# Mutational analysis of a minibinder against a plant CYTH domain

A binding site that mixes greasy, polar and charged side chains poses a chemical problem: the binder must cover nonpolar surface without stranding polar groups away from water. The target here, a CYTH domain-containing protein from flowering plants (Mesangiospermae), presents such a site to a 78-residue helical minibinder.

Target: MEVEVKLRLQDASAYRQLTSILSPFHSKTLHQENLFFDTPTNTLSSQLSVLRLRFLNKDARCIVSLKSKPTLVDGVSRVAEDEEELDPCSARACVEDPARLGKIESRILKRVKEEFGVGEEVGFVCLGGFENKREVFNWKNLKLEVDETKYGFGICYELECESEDPDGVKKLLEEFLKENGIGYSYSKMTKFAVFRSGKLP

Starting binder: QRIFDFDYETKNPELKKLFDRLEKIAENIGPDSIDEAYDVLDEFLDNVLGDDDFGESSQKFFFFFFAVLDIIRAKAAQ

Co-folded model of the target and the binder:
């Protein structure tokens, strides 16, 4: 179970203010290409599940993720998540030809086939995806992730922090944002839901 | 179509209305269908999601909405 605080930043100005204030704590920048897959009949979505390939810094790394049954309540996200690194060249080939997802060696893809009854004959299709620039900061013993997400229909900004104490971290982050006059609200949709809706929240 | 076999049971009467509207749109696709579907999405975002829960019911709505969009887009491609 992944648990994180997830706050939507009001606009580009709020994003710039936040990243400027956090700049002394900057750890790294991740350029993510997120691509999503399902069957033509939406087998995974019908079971409240999402299959994603994420390429980091072009094709330097690739991570396959299976996420299930997410909830967002008062700025706290909870989701069952399983992840595995894949060879980036093999993963890119799956983007070009999604049928390959049924054939490559992968613990997660084996789970998907077994748990959802998806095989080589049913096949996968690429749903498309979005790009995300993730700035990572080490602040007050927290790993903060500040996202600039570019969809085909606009740009969103979020602050995320995974924690075993989400309520305590949420309080700390809300106080920090308010003290610095940074506009925010509780995120109400997953990035996948925003992407599929075709509309900014 | 197969979308009408989807079980979208809900106790929320506002969400029930939105499911019914999406079903009607999928049954009678025309030039205004994409705009009509987005009107339903706007109403969901304003009136249902505003109660701060993104859980099973919200995910069922999005699945149904995505399925309707897929049908509309497939029809337009013909």
């Amino acid at each position: 179970m992944e648990v994180e605080v997830k706050l939507r930043l009001q606009d580009a100005s709020a994003y710039r203010q936040l990243t400027s204030i956090l700049s002394p704590f900057h750890s790294k920048t991740l350029h993510q290409e997120n691509l999503f897959f399902d069957t033509p009949t939406n087998t995974l979505s019908s079971q409240l599940s999402v299959l994603r390939l994420r390429f980091l810094n072009k094709d330097a790394r690739c991570i396959v993720s299976l996420k299930s049954k997410p909830t967002l309540v008062d700025g706290v996200s909870r989701v069952a998540e399983d992840e595995e690194e894949l060879d980036p060249c093999s993963a890119r080939a799956c983007v070009e030809d999604p049928a390959r997802l049924g054939k490559i060696e992968s613990r997660i893809l084996k789970r998907v086939k077994e748990e959802f009854g998806v095989g080589e004959e049913v096949g996968f299709v690429c749903l498309g995806g979005f790009e995300n620039k993730r700035e990572v900061f080490n602040w007050k013993n927290l790993k903060l992730e500040v996202d600039e997400t570019k969809y085909g229909f606009g740009i969103c900004y979020e602050l995320e922090c995974e924690s075993e104490d989400p309520d305590g971290v949420k309080k700390l982050l809300e106080e920090f944002l308010k003290e610095n006059g940074i506009g925010y609200s509780y995120s109400k949709m997953t990035k996948f839901a925003v992407f599929r809706s075709g509309k900014l929240p | 179509q197969r979308i009408f076999d989807f079980d979208y049971e809900t106790k929320n009467p506002e969400l029930k209305k939105l499911f019914d509207r999406l079903e009607k749109i999928a049954e009678n696709i025309g030039p205004d269908s994409i705009d009509e579907a987005y009107d339903v999405l706007d109403e969901f975002l304003d009136n249902v999601l505003g109660d701060d829960d993104f859980g099973e019911s919200s995910q069922k709505f999005f699945f149904f909405f995505f399925a309707v969009l897929d049908i509309i887009r497939a029809k337009a491609a013909q």

Structures and binding changes alike come from computation rather than measurement. Each mutant is built on and compared with the incumbent, the best design so far, which stays in place unless outperformed.

## Helix 3 and the face around target R196

F66E replaces a binder ring that rests on target A193, R196 and S197. The variant is predicted to perform worse than the incumbent. It has no reliable pose, but a carboxylate probably covers this patch poorly, even with an arginine nearby.

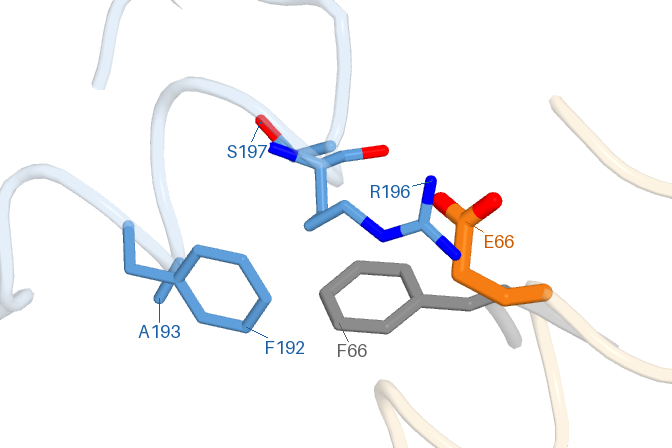
F66E near target F192, A193, R196 and S197, with the old side chain gray, the new one orange and target residues blue. Only one of the repeated predictions is pictured each time, with dashes for its possible hydrogen bonds; only those that persist from model to model count as bonds in the text.

F63Y adds a hydroxyl to a ring that contacts target N42, S45 and S46. The mutant should bind about as avidly as the incumbent. The tyrosine lies against target S45, L48 and F192, and binder D70 gains a hydrogen bond to target N42 while binder Q59 loses one to the backbone of target P70. These changes may roughly cancel.

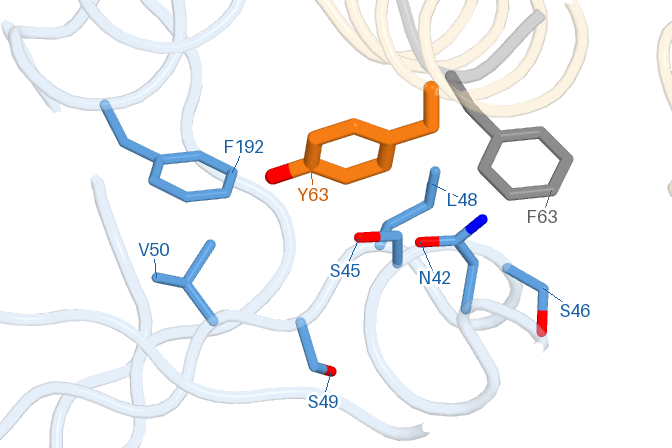
F63Y near target N42, S45, S46, L48 and F192.

D70W removes the aspartate that forms a salt bridge with target R196. The complex is expected to form far less readily. No dependable pose emerges; the likely cost is the lost charge pair, perhaps compounded by the indole's bulk.

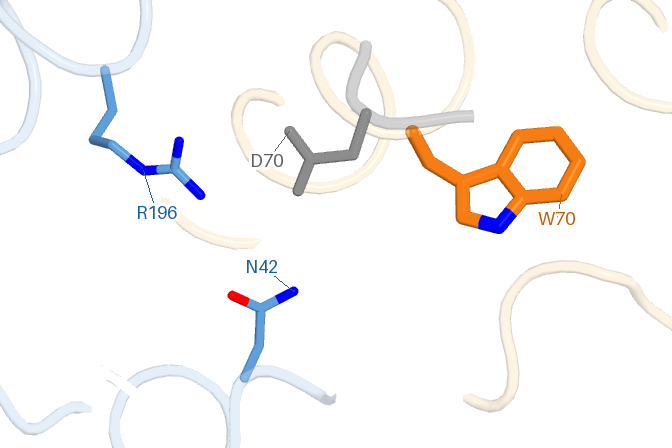
D70W, laid onto the incumbent's pose, with target N42 and R196.

F65Q changes a ring that leans on target S197. Carrying it, the binder is predicted to attach much less firmly. The placement becomes uncertain, and so modest a contact hardly explains the loss. The ring may also support the binder's own fold.

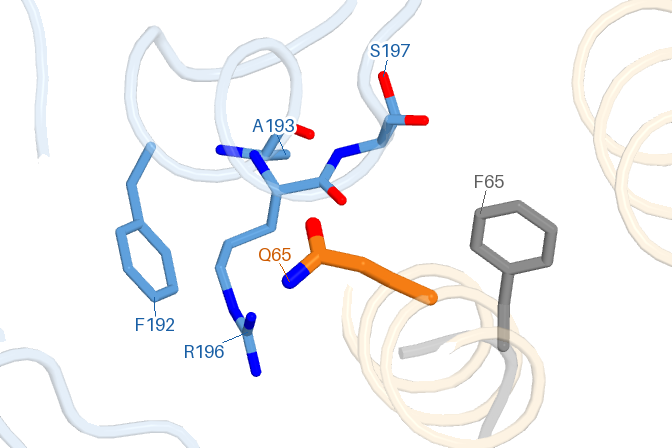
F65Q, superimposed on the incumbent's pose, near target F192, A193, R196 and S197.

F63E/F65Y/D70A alters the ring on target N42, S45 and S46, the ring on S197 and the partner of R196. The combination probably impairs binding severely. The model cannot place this mutant with confidence. Losing an aromatic contact and a salt bridge could both matter, but their effects are inseparable.

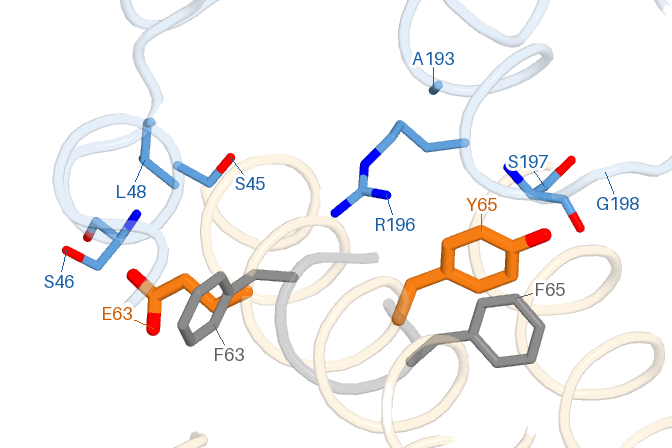
F63E and F65Y, laid onto the incumbent's pose, near target S45, S46, L48, R196 and S197.

## Helix 2, the connecting loop and the start of helix 3

D52T changes a binder loop residue that only grazes target V73. The variant's predicted performance is on par with the incumbent's. The threonine makes no lasting target contact, suggesting that this position contributes little.

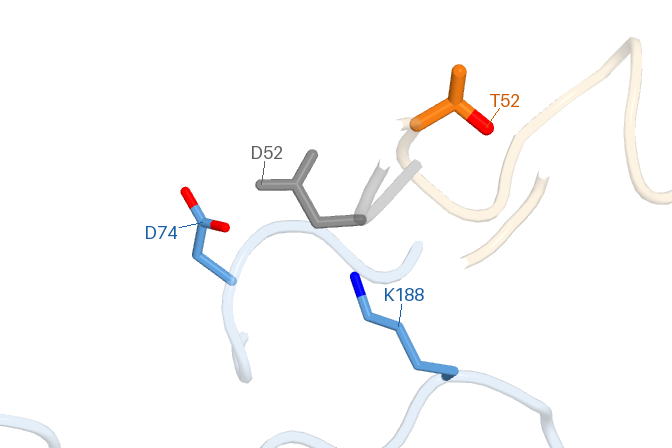
D52T with target D74 and K188.

Y38F/D52E/F66K alters a tyrosine that hydrogen-bonds to the target's S197 backbone and rests on K199, the aspartate near V73, and the ring on A193, R196 and S197. The mutant should bind far less avidly than the incumbent. Its pose is unresolved. Deleting the hydroxyl and placing a positive charge near target R196 are both plausible causes.

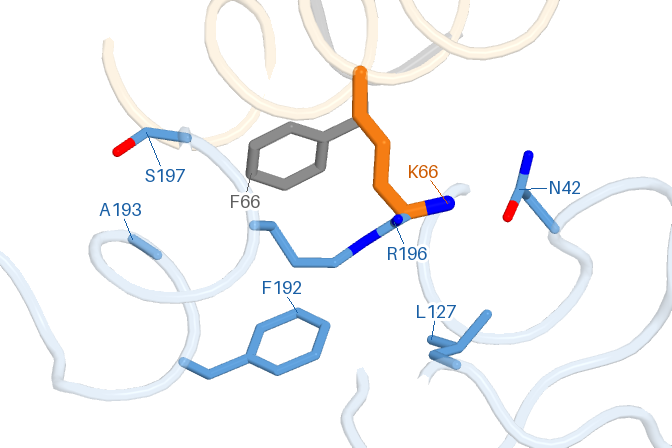
F66K, superimposed on the incumbent's pose, near target F192, A193, R196 and S197.

F54Y modifies a residue that contacts target L72, M189, T190 and A193 and shares a backbone hydrogen bond with L72. The modelled complex forms about as readily as before. Tyrosine keeps that bond and the packing against L72 and T190, so the lost contacts with M189 and A193 appear dispensable.

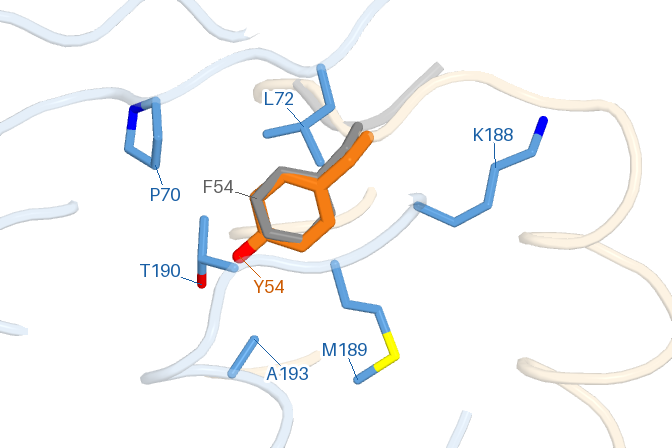
F54Y near target L72, M189, T190 and A193.

Y38I/L41Y/D52Y replaces the tyrosine on target S197 and K199, a leucine that brushes the same pair, and the aspartate near V73. The binder is expected to attach less firmly. No trustworthy pose results. Isoleucine cannot supply the tyrosine's hydrogen bond, although the two new rings might also interfere.

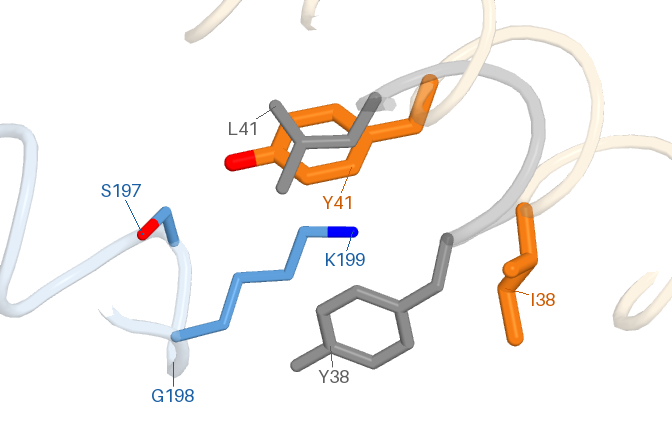
L41Y and Y38I near target S197, G198 and K199.

## Helix 3 opposite target N42 and R196

D70H substitutes a mostly neutral imidazole for the salt-bridge partner of target R196. In the model, it impairs binding. The pose is uncertain, but histidine's hydrogen-bonding capacity seems an inadequate replacement for negative charge.

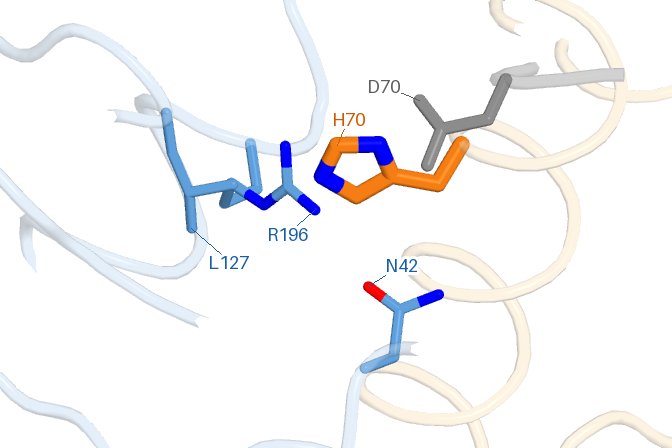
D70H near target N42, L127 and R196.

D70K reverses the charge of that same partner of target R196. The variant is predicted to perform far worse than the incumbent. It finds no convincing pose, and repulsion from the arginine is a reasonable inference. Tryptophan, histidine and lysine all lack the carboxylate, which is the simplest explanation for their shared decline.

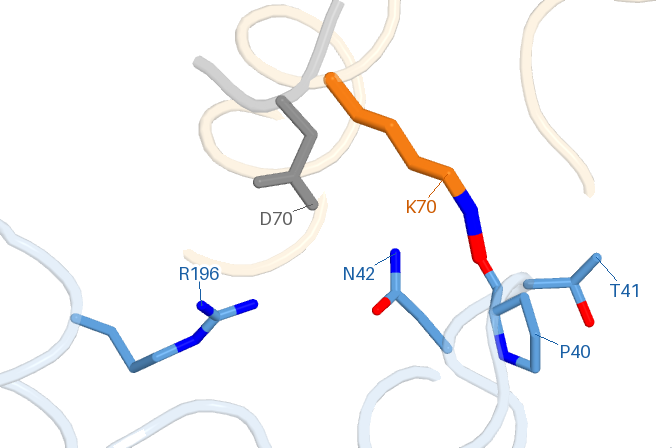
D70K, laid onto the incumbent's pose, near target P40, T41, N42 and R196.

A67I enlarges an alanine that has no stable contact with the target. The mutant should bind far more avidly, and it becomes the incumbent. Isoleucine packs against target N42, S45 and S46, and the pose shifts to bring binder F6, K60 and F63 onto target L48. Binder F54 loses its packing on target L72, and binder Q59 loses its contact with target L48 and its hydrogen bond to target P70. The branched side chain probably fills space that alanine leaves empty and seats the helix better.

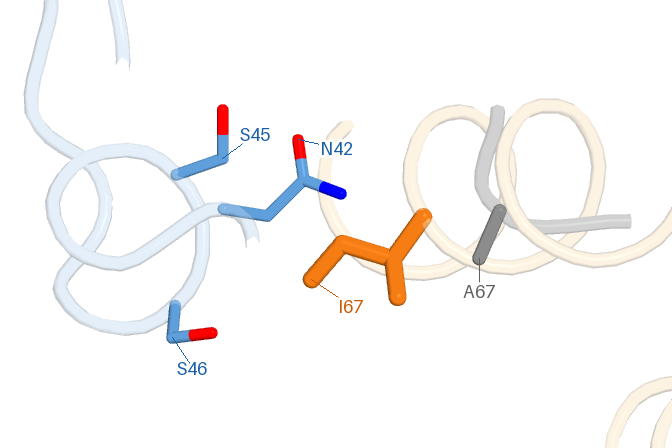
A67I with target N42, S45 and S46.

## The flank at target M189 and the surrounding positions

F4G/L45M/D46K changes a leucine that just reaches target M189 and two residues without persistent target contacts. The complex is predicted to form more readily, so these mutations join A67I in a new incumbent. Binder M45 now packs against target M189, while binder G4 and K46 stay out of contact. Methionine's flexible reach may help, but no mutant isolates it.

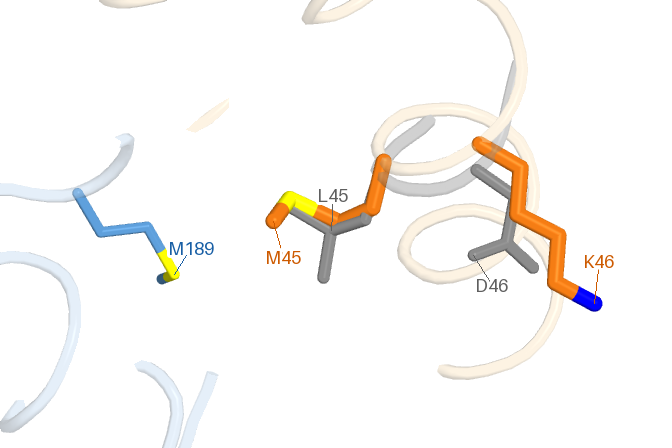
L45M and D46K with target M189.

F54M/F65D/D70L replaces a ring that now skims target L72 and V73, another that skims S197, and the aspartate that now bonds to both N42 and R196. The binder is expected to attach far less firmly. No reliable pose remains. The result is consistent with the earlier losses at binder positions 65 and 70, without showing which dominates.

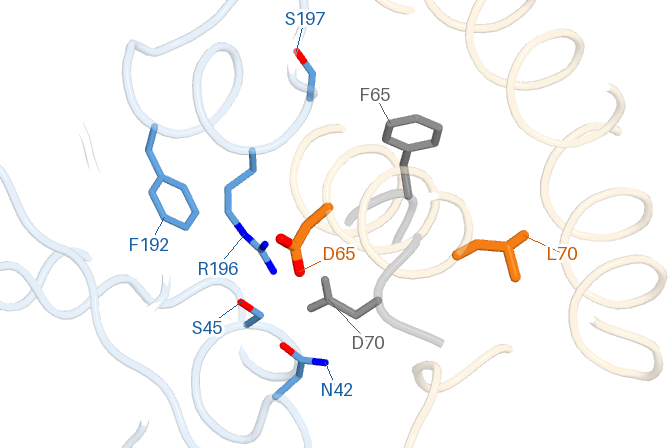
F65D and D70L, superimposed on the incumbent's pose, near target N42, S45, F192, R196 and S197.

Q1G trims the binder's first residue, which makes no sustained target contact. It probably makes little difference to binding. Glycine also stays clear of the interface, as befits a loose terminus.

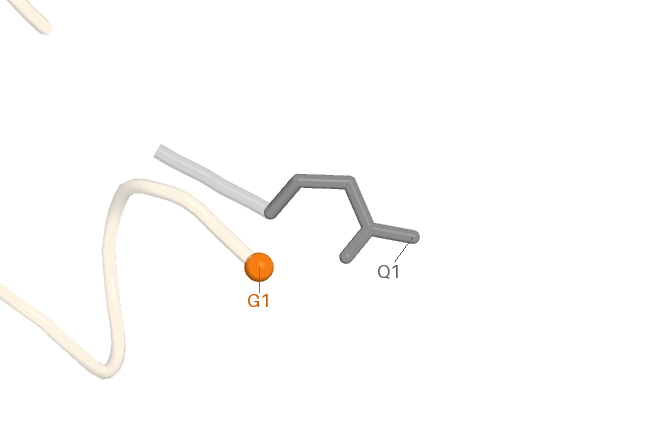
Q1G, with no target residue close enough to draw.

R2Q/Y38D/F63G changes an arginine outside the interface, the tyrosine on target S197 and K199, and a ring now contacting target S45, L48, V50, P70 and F192. The variant's computed performance is far below the incumbent's. In a shifted pose, binder Q2 touches target T41 and binder D38 forms a salt bridge with target K199, but binder G63 scarcely reaches target S45. Binder K60 and I67 lose their packing on target L48 and S45, respectively. The new contacts probably cannot offset the removal of two aromatic side chains.

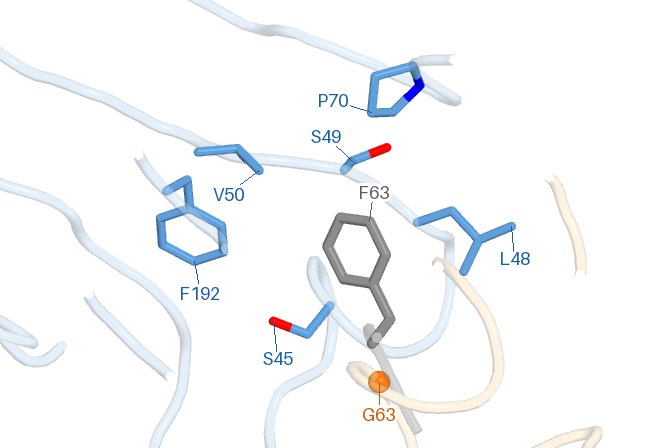
F63G near target S45, L48, V50, P70 and F192.

M45L/F62K/F66L replaces both binder residues that pack against target M189, along with the ring on F192, A193 and R196. The mutant should bind much less avidly than the incumbent. Binder L45 rests on target K188 and binder K62 hydrogen-bonds to that residue's backbone, while binder L66 retains the ring's partners and adds S197. Binder R73 also gains hydrogen bonds to the target backbone. Uncovering target M189 may outweigh these additions, though leucine could also fill position 66 less well.

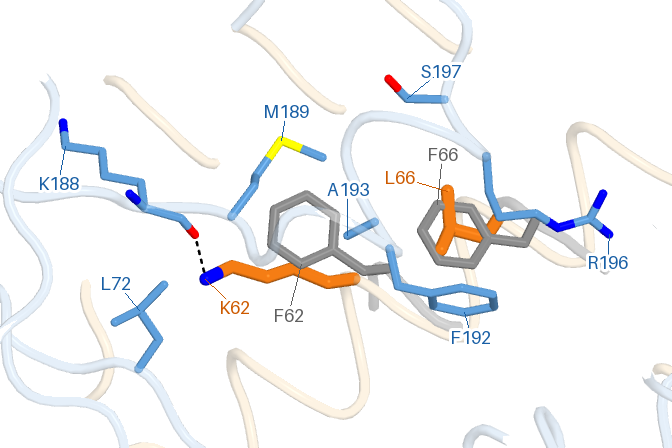
F66L and F62K near target K188, M189, F192, A193, R196 and S197.

A76L enlarges an alanine near the end of helix 3 with no regular target contact. The complex is expected to form about as readily as the incumbent's. Leucine does not engage the target either, so its extra nonpolar surface apparently goes unused.

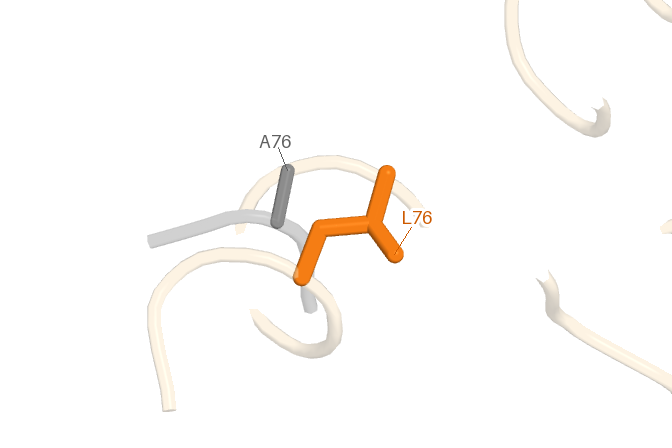
A76L, with no target residue near enough to show.

## What the predictions favor

The best design carries F4G/L45M/D46K/A67I. It has a confidently modelled interface and is predicted to bind far better than the starting design.

Final binder: QRIGDFDYETKNPELKKLFDRLEKIAENIGPDSIDEAYDVLDEFMKNVLGDDDFGESSQKFFFFFFIVLDIIRAKAAQ

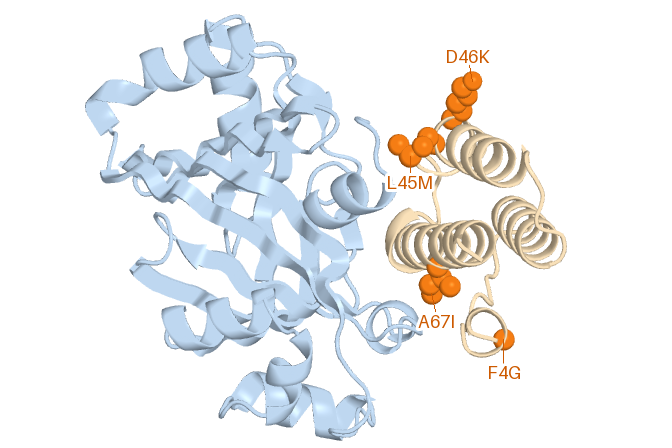
The final complex, with the target pale blue, the binder pale orange and side chains that differ from the start as orange spheres.

The predictions favor a broad nonpolar face on binder helix 3. Position 63 suits phenylalanine or tyrosine against target S45, L48 and F192, and F66 covers target F192, A193 and R196. Isoleucine at position 67, against target N42 and S45, gives the clearest gain from a single mutation. Binder F65 is worth keeping despite its slight contact. Binder M45 and F62 cover target M189, although their individual contributions remain unresolved.

Among the polar contacts, aspartate at binder position 70 has the strongest support, pairing with target R196 and hydrogen-bonding to N42. The final design also keeps binder Y38 bonded to the backbone of target S197, and binder D42, which is never varied, paired with target K199. Binder positions 1, 52, 54 and 76 tolerate the single mutations tested. The predictions argue against removing the carboxylate at position 70 and against trading the aromatic residues of the helix 3 face for charged, small or strongly polar ones, even when new polar contacts appear in return.